# Mutational analysis of a nanobody designed against a Pasteurellaceae DNA polymerase

The target is a DNA-directed DNA polymerase from Pasteurellaceae, or possibly one domain of it.

Target sequence: MQLLDLLHPDHKLNYNRVIEVVEQSSIFTPFQWIDALLAGKVNRAKRILSGLQAEDIQPVILLRTLQRELLTILELTKPQQQVCIINALPIQQIKSEFDRLKIWQNRRPLFLTAVQRLTYQKLYEIIQELANIERLAKQEFSNNVWEKLADLSVKICS

Starting nanobody (numbered sequentially, like the target): EVQLVESGGGLVQAGGFLRLSCELRGSTFRNYPVAWFRQAPGKEREFVAGMDYDPEYEEFVKGRFTISRDNAKSTVYLQMSSLKPEDTAIYFCARTSLYTSGSGASRFDYWGRGTQVTVSS

All structures and binding effects described here are computed predictions, not experimental measurements.

## 1. S97A and G102T

Together, S97A and G102T in CDR3 are predicted to strengthen binding to the target. Binder position 97 makes no lasting contact as either serine or alanine. G102 only grazes the target loop of K102, I103 and W104, whereas T102 rests against K102 and I103 and forms a backbone hydrogen bond to W104. Threonine plausibly fills space that glycine leaves empty, although its effect cannot be separated from that of S97A. The double mutant becomes the current lead.

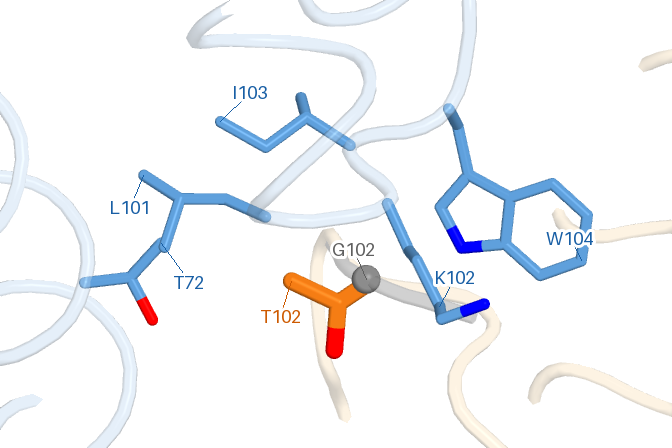
G102T, with the old side chain in gray, the new one in orange and target residues T72, L101, K102, I103 and W104 in blue. Each close-up shows one of several predicted models, with close polar atoms joined by dashes; the description keeps to bonds found in a majority of the models.

## 2. T102W

In the model, T102W probably impairs binding severely. Threonine fits against target K102 and I103 while its backbone bonds to W104, but with tryptophan the nanobody has no reliable placement. The indole may be too large for the space beside this loop. The current lead keeps T102.

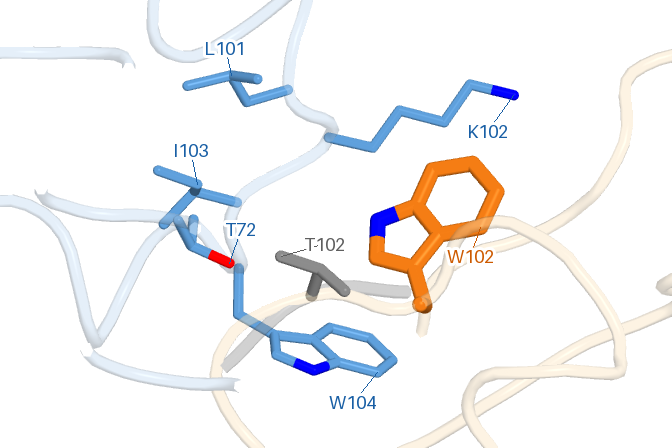
T102W beside target T72, L101, K102, I103 and W104.

## 3. S103D

For S103D, the model expects binding to fall sharply. Binder S103 lies against target W104 and hydrogen-bonds to the backbone of target K102 through both its main chain and its hydroxyl. The mutant yields no dependable complex. Aspartate normally cannot donate a side-chain hydrogen bond and is costly to bury, either of which could explain the loss. S103 stays.

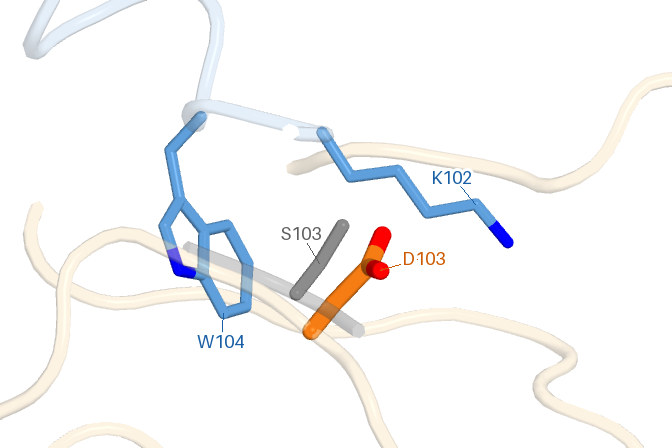
S103D with target K102 and W104.

## 4. Y99L

The main point about Y99L is that it weakens the predicted interaction with the target. Leucine touches the same target residues as tyrosine: P30, F31 and T65. Nearby, however, binder T100 loses its backbone hydrogen bond to target W104, and binder S103 loses both its side-chain bond to the target K102 backbone and its packing against W104. New hydrogen bonds, from S103 to W104 and from the backbone of binder R107 to target R68, apparently do not compensate. Y99 is retained.

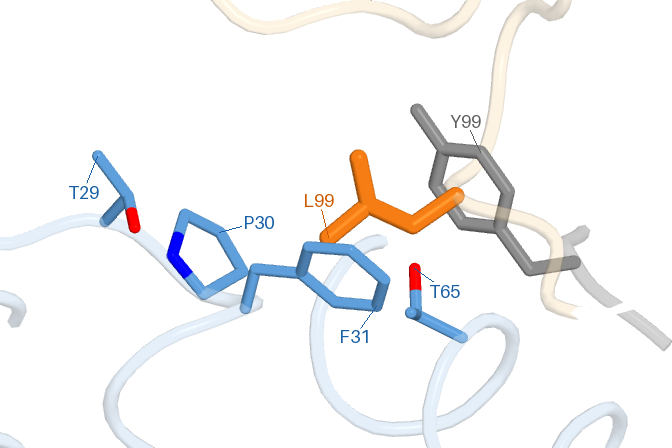
Y99L near target T29, P30, F31 and T65.

## 5. Y53L and Y99N

With Y53L and Y99N, modelled engagement with the target likely fades a great deal. In the current lead both tyrosines lean on target F31, and Y99 also reaches target P30 and T65. The mutant cannot be placed with confidence. A small polar amide may be a poor partner for this largely nonpolar patch, but either mutation could be responsible, and neither is kept.

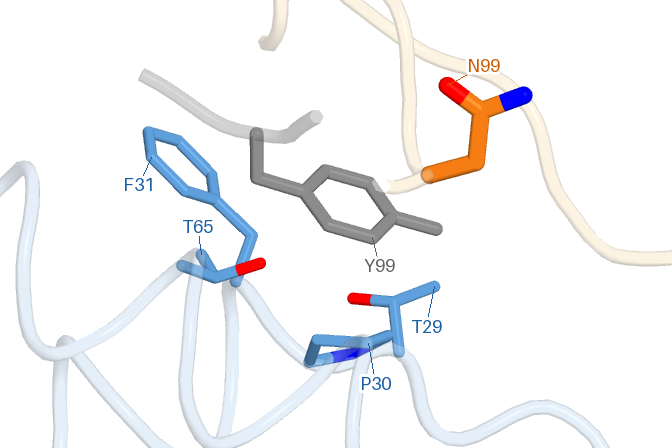
Y99N, superimposed on the current lead's pose, with target T29, P30, F31 and T65.

## 6. V34M and F108E

V34M and F108E together are predicted to weaken binding greatly. Binder V34 in CDR1 and F108 in CDR3 only brush target W104, yet no credible bound arrangement emerges once they are replaced. Such light contacts do not explain the loss. Extra length at 34 or a charge at 108 might disturb the packing that supports the nanobody's own loops. Both mutations are dropped.

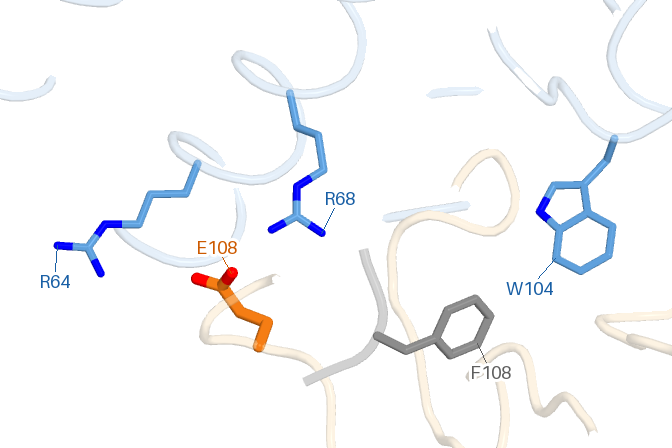
F108E, overlaid on the current lead's pose, with target R64, R68 and W104.

## 7. Y99F

Y99F probably impairs binding, according to the model. Phenylalanine preserves the contacts with target P30, F31 and T65. Elsewhere, target W104 loses its contact with binder F47 and its hydrogen bond with the binder T100 backbone, and the binder S103 hydroxyl releases the target K102 backbone. Y99L loses the same hydrogen bonds, suggesting that the whole tyrosine, hydroxyl included, helps position CDR3. The current lead is unchanged.

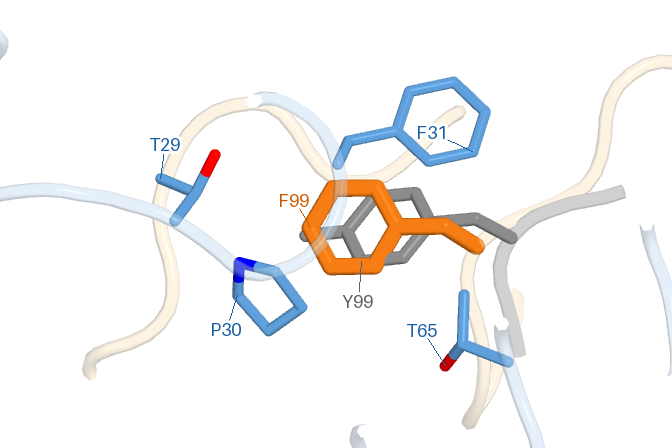
Y99F near target T29, P30, F31 and T65.

## 8. Y99V and T100Y

For Y99V with T100Y, the model expects binding to fall steeply. Binder Y99 covers target P30, F31 and T65, and the backbone of binder T100 bonds to target W104. The mutant has no trustworthy pose for comparison. Removing a ring at one position and adding one at the next may distort CDR3, though the two effects are not separable. Neither mutation is carried forward.

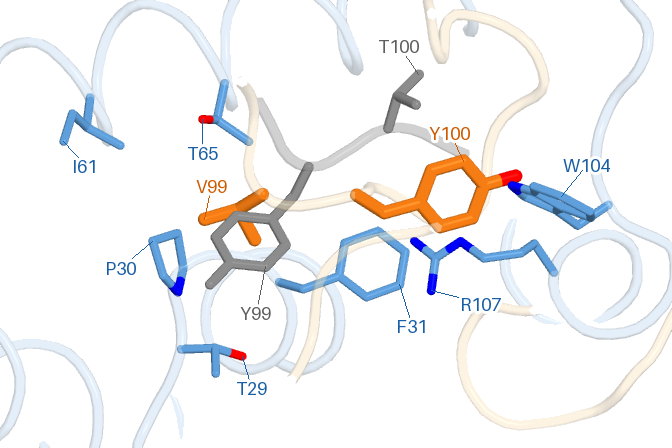
Y99V and T100Y, placed on the current lead's pose, with target residues including F31, I61, T65, W104 and R107.

## 9. Y53F and S101Y

What matters about Y53F with S101Y is that the pair greatly weakens the computed interaction. Binder S101 hydrogen-bonds to target E69 and R107 and sits against target R107 and F111. Y101 keeps the main-chain bond with target W104 and spreads over target F31, I34, E69, R107 and F111, but forfeits the bonds to E69 and R107. Binder position 53 leaves target F31 and merely skims Q32.

Although binder N31 gains contact with target T29, binder D52 and T100 lose their contacts with W104, and the binder S103 hydroxyl loses its bond to target K102. Broader packing seems a poor substitute for serine's polar network, though Y53F may share the blame. The mutant is set aside.

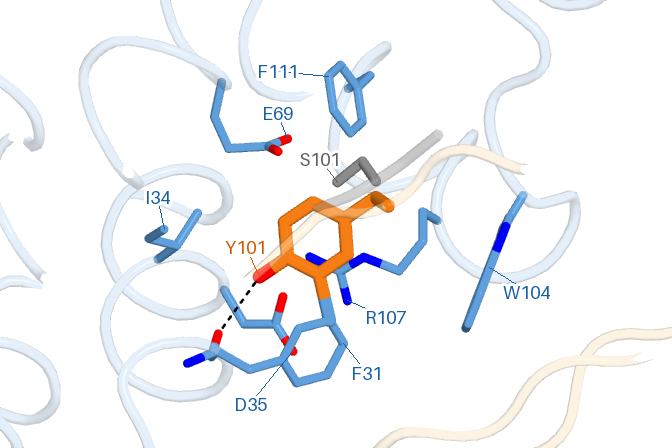
S101Y among target F31, I34, D35, E69, W104, R107 and F111.

## 10. D54Q

The D54Q mutant's predicted engagement with the target likely remains steady. Aspartate and glutamine at this CDR2 position both make only glancing contact with target N106. The nanobody shifts, separating its Y53, Y99 and T102 from target F31, T65 and I103, respectively. The contacts do not explain why this costs so little. The current lead retains D54.

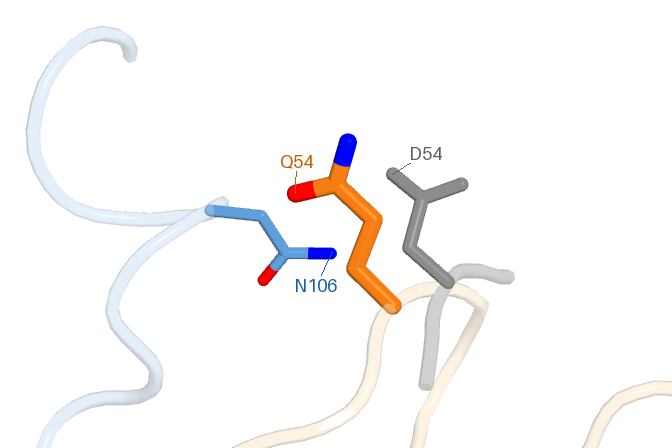
D54Q beside target N106.

## 11. Y99E and T102Y

Y99E combined with T102Y is expected to weaken binding substantially. The original residues meet separate parts of the target, Y99 the patch around F31 and T102 the loop from K102 to W104. No convincing complex is obtained for the mutant. A carboxylate may suit the nonpolar patch badly, and tyrosine may crowd the loop as proposed for T102W. Neither mutation is adopted.

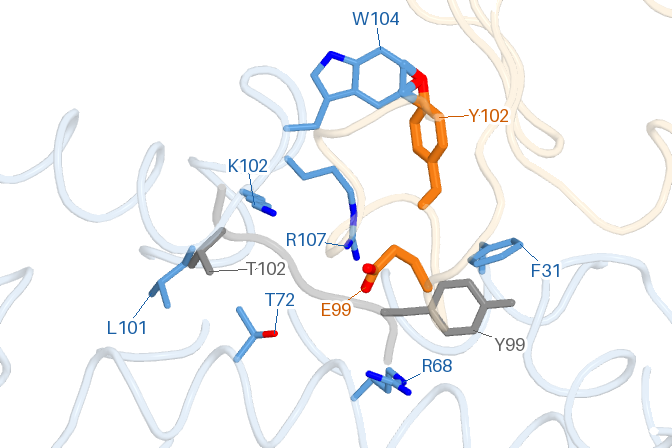
Y99E and T102Y with target F31, R68, T72, L101, K102, W104 and R107.

## 12. D52N

By the model's estimate, D52N probably improves binding. In the current lead, D52 of CDR2 rests against target W104 and hydrogen-bonds to target N106 through its side chain. N52 keeps the W104 contact and bonds to N106 through its backbone instead. Since the two residues are almost the same size, the gain may reflect the lower cost of burying a neutral amide against the indole. This mutant becomes the current lead, carrying S97A, G102T and D52N.

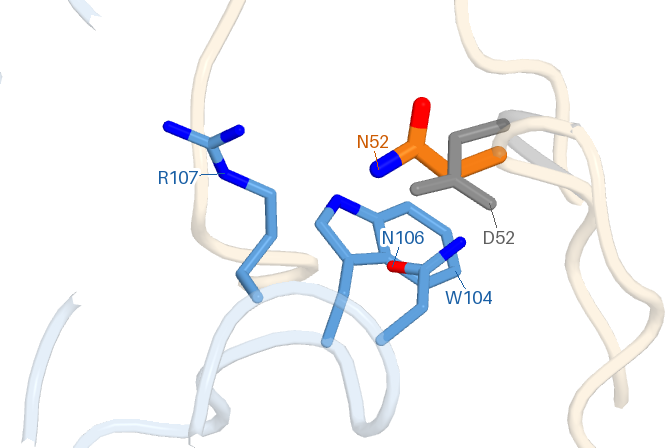
D52N, with the previous binder superimposed on the new pose, beside target W104, N106 and R107.

## 13. G50S and T102K

For G50S with T102K, the model expects a large fall in binding. Binder G50 lies just within reach of target W104, to which binder T102 makes a backbone hydrogen bond. The mutant's position on the target is unresolved. Serine may intrude on the room W104 needs, or lysine may be too long and be repelled by target K102. Both mutations are discarded.

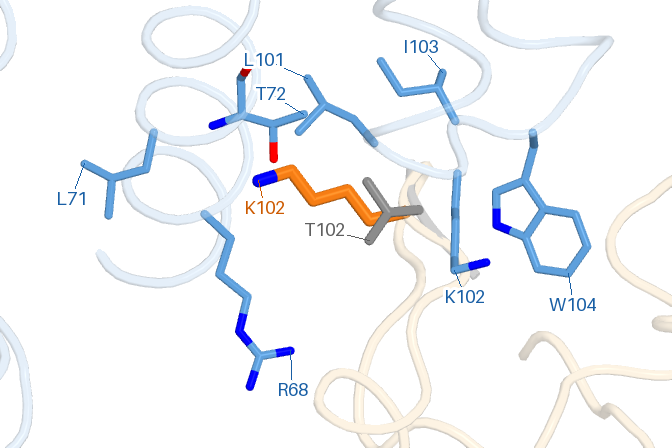
T102K, overlaid on the current lead's pose, with target R68, L71, T72 and L101 through W104.

## 14. Y32H

The point to note about Y32H is that it leaves the predicted interaction essentially alone. Neither tyrosine nor histidine at this CDR1 position holds a persistent contact with the target, so exchanging the rings presumably matters little to the interface. The current lead keeps Y32.

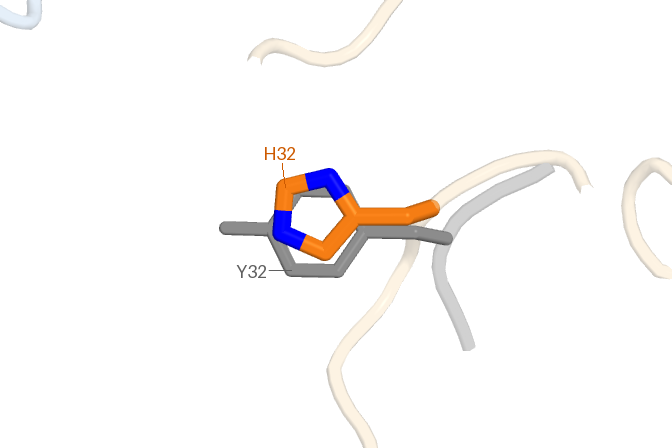
Y32H, with the current lead superimposed on the mutant's pose and no target residue near enough to draw.

## 15. Y32K

The Y32K mutant's computed engagement with the target likely stays level. Lysine, like tyrosine, finds no stable partner on the target. Together with Y32H, this suggests that binder position 32 tolerates changes of shape and charge. The mutation is not retained.

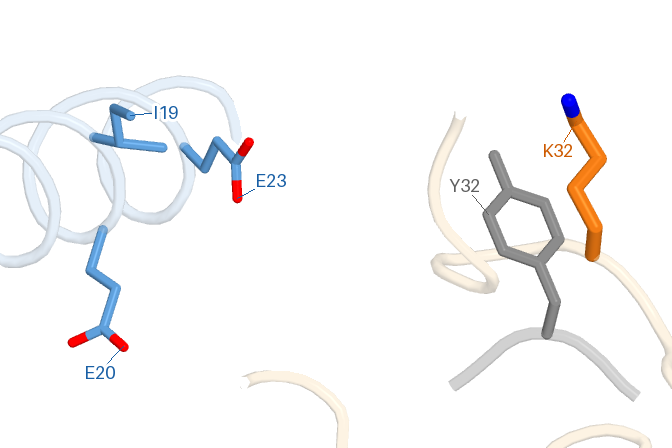
Y32K with target I19, E20 and E23.

## 16. G50I and E56Y

G50I and E56Y are together predicted to weaken binding drastically. Binder E56 lies along target W104 and Q105 and hydrogen-bonds to the Q105 backbone, while binder G50 scarcely meets W104. The model cannot settle on a bound structure for the mutant. Tyrosine may fail to reproduce the glutamate's bond, and isoleucine may crowd W104, although position 50 is again not changed alone. The current lead stands.

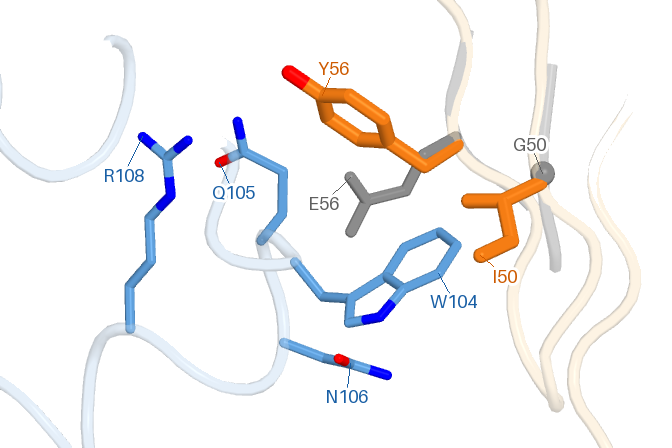
E56Y and G50I, placed on the current lead's pose, with target W104, Q105, N106 and R108.

## 17. R95F and Y99V

R95F with Y99V probably impairs modelled binding. Binder position 95 has no sustained target contact before or after. Y99, which in the current lead touches target F31 and R107, gives way to a valine touching target P30, F31 and T65, and binder P33 comes away from target W104. The decline agrees with the other replacements of Y99, though R95F may contribute. It is milder than in mutant 8, hinting that T100Y adds to the damage there. Neither mutation is kept.

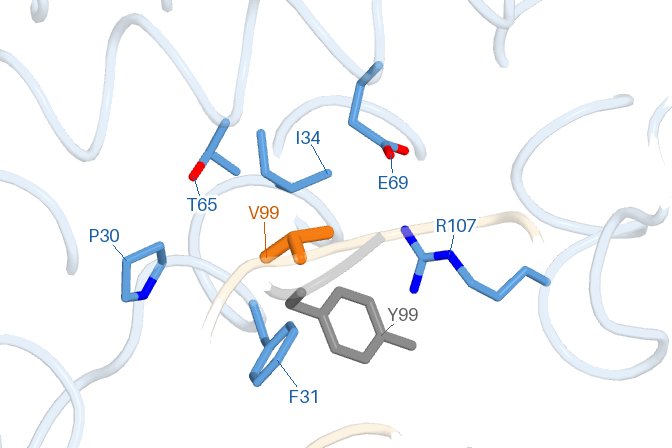
Y99V among target P30, F31, I34, T65, E69 and R107.

## 18. R30G and Y53G

For R30G with Y53G, the model expects binding to rise. Binder R30 has no regular target contact, Y53 now only grazes target N106, and neither glycine engages the target steadily. Elsewhere, binder R107 regains the hydrogen bond to target T72 seen in the starting design. Removing two large side chains may let the loops settle better, but the local contacts neither explain the gain nor assign it to one mutation. Both are carried forward.

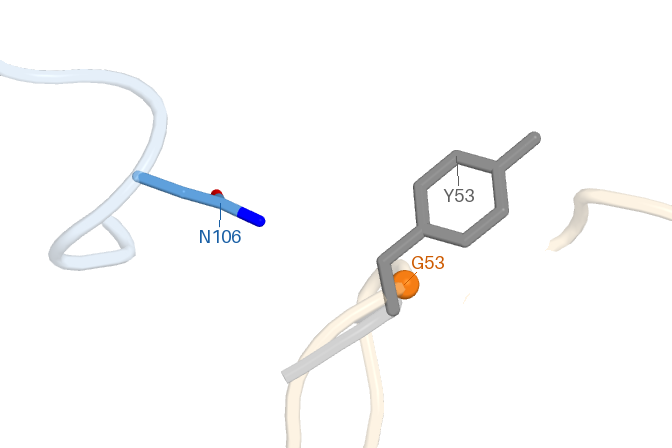
Y53G near target N106.

## Final design and target preferences

Mutant 18 is the best design overall. It carries R30G, D52N, Y53G, S97A and G102T, has a confidently modelled interface, and is predicted to bind far better than the starting nanobody.

Final sequence: EVQLVESGGGLVQAGGFLRLSCELRGSTFGNYPVAWFRQAPGKEREFVAGMNGDPEYEEFVKGRFTISRDNAKSTVYLQMSSLKPEDTAIYFCARTALYTSTSGASRFDYWGRGTQVTVSS

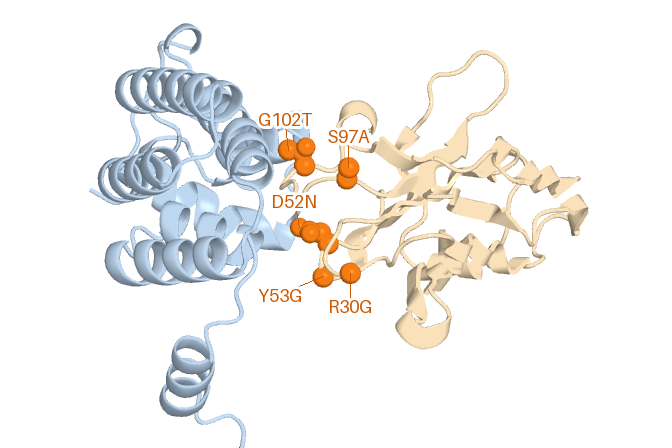
The final complex, with the target in pale blue, the binder in pale orange and side chains that differ from the start as orange spheres.

The predictions favor a binder that encloses target W104 and pairs with the backbone of its loop. Binder P33, F47, N52, E56 and S103 surround W104, and the main chain of binder residues 100 to 102 hydrogen-bonds to it. Small hydroxyl-bearing side chains suit this stretch of CDR3: S101 bonds to target E69 and R107, T102 fits against target K102 and I103, and S103 bonds to the K102 backbone. In CDR2, neutral asparagine is preferred to aspartate at 52, and E56 bonds to the target Q105 backbone.

On the target's helices, the predictions favor tyrosine at binder position 99, which in the final complex lies against target F31 and hydrogen-bonds to target R107. Even phenylalanine falls short there. Binder L98 adds packing against target R64 and R68, and binder R107 bonds to target T72.

The changes to avoid, on these predictions, are bulk at binder position 102, aspartate at 103 and loss of Y99. Aromatic residues at 100 or 101, enlargement of G50 and replacement of V34, E56 or F108 also look unfavorable, though that evidence comes only from double mutants. Binder positions 30, 32, 53, 54 and 97 each accept at least one substitution and appear to offer more freedom.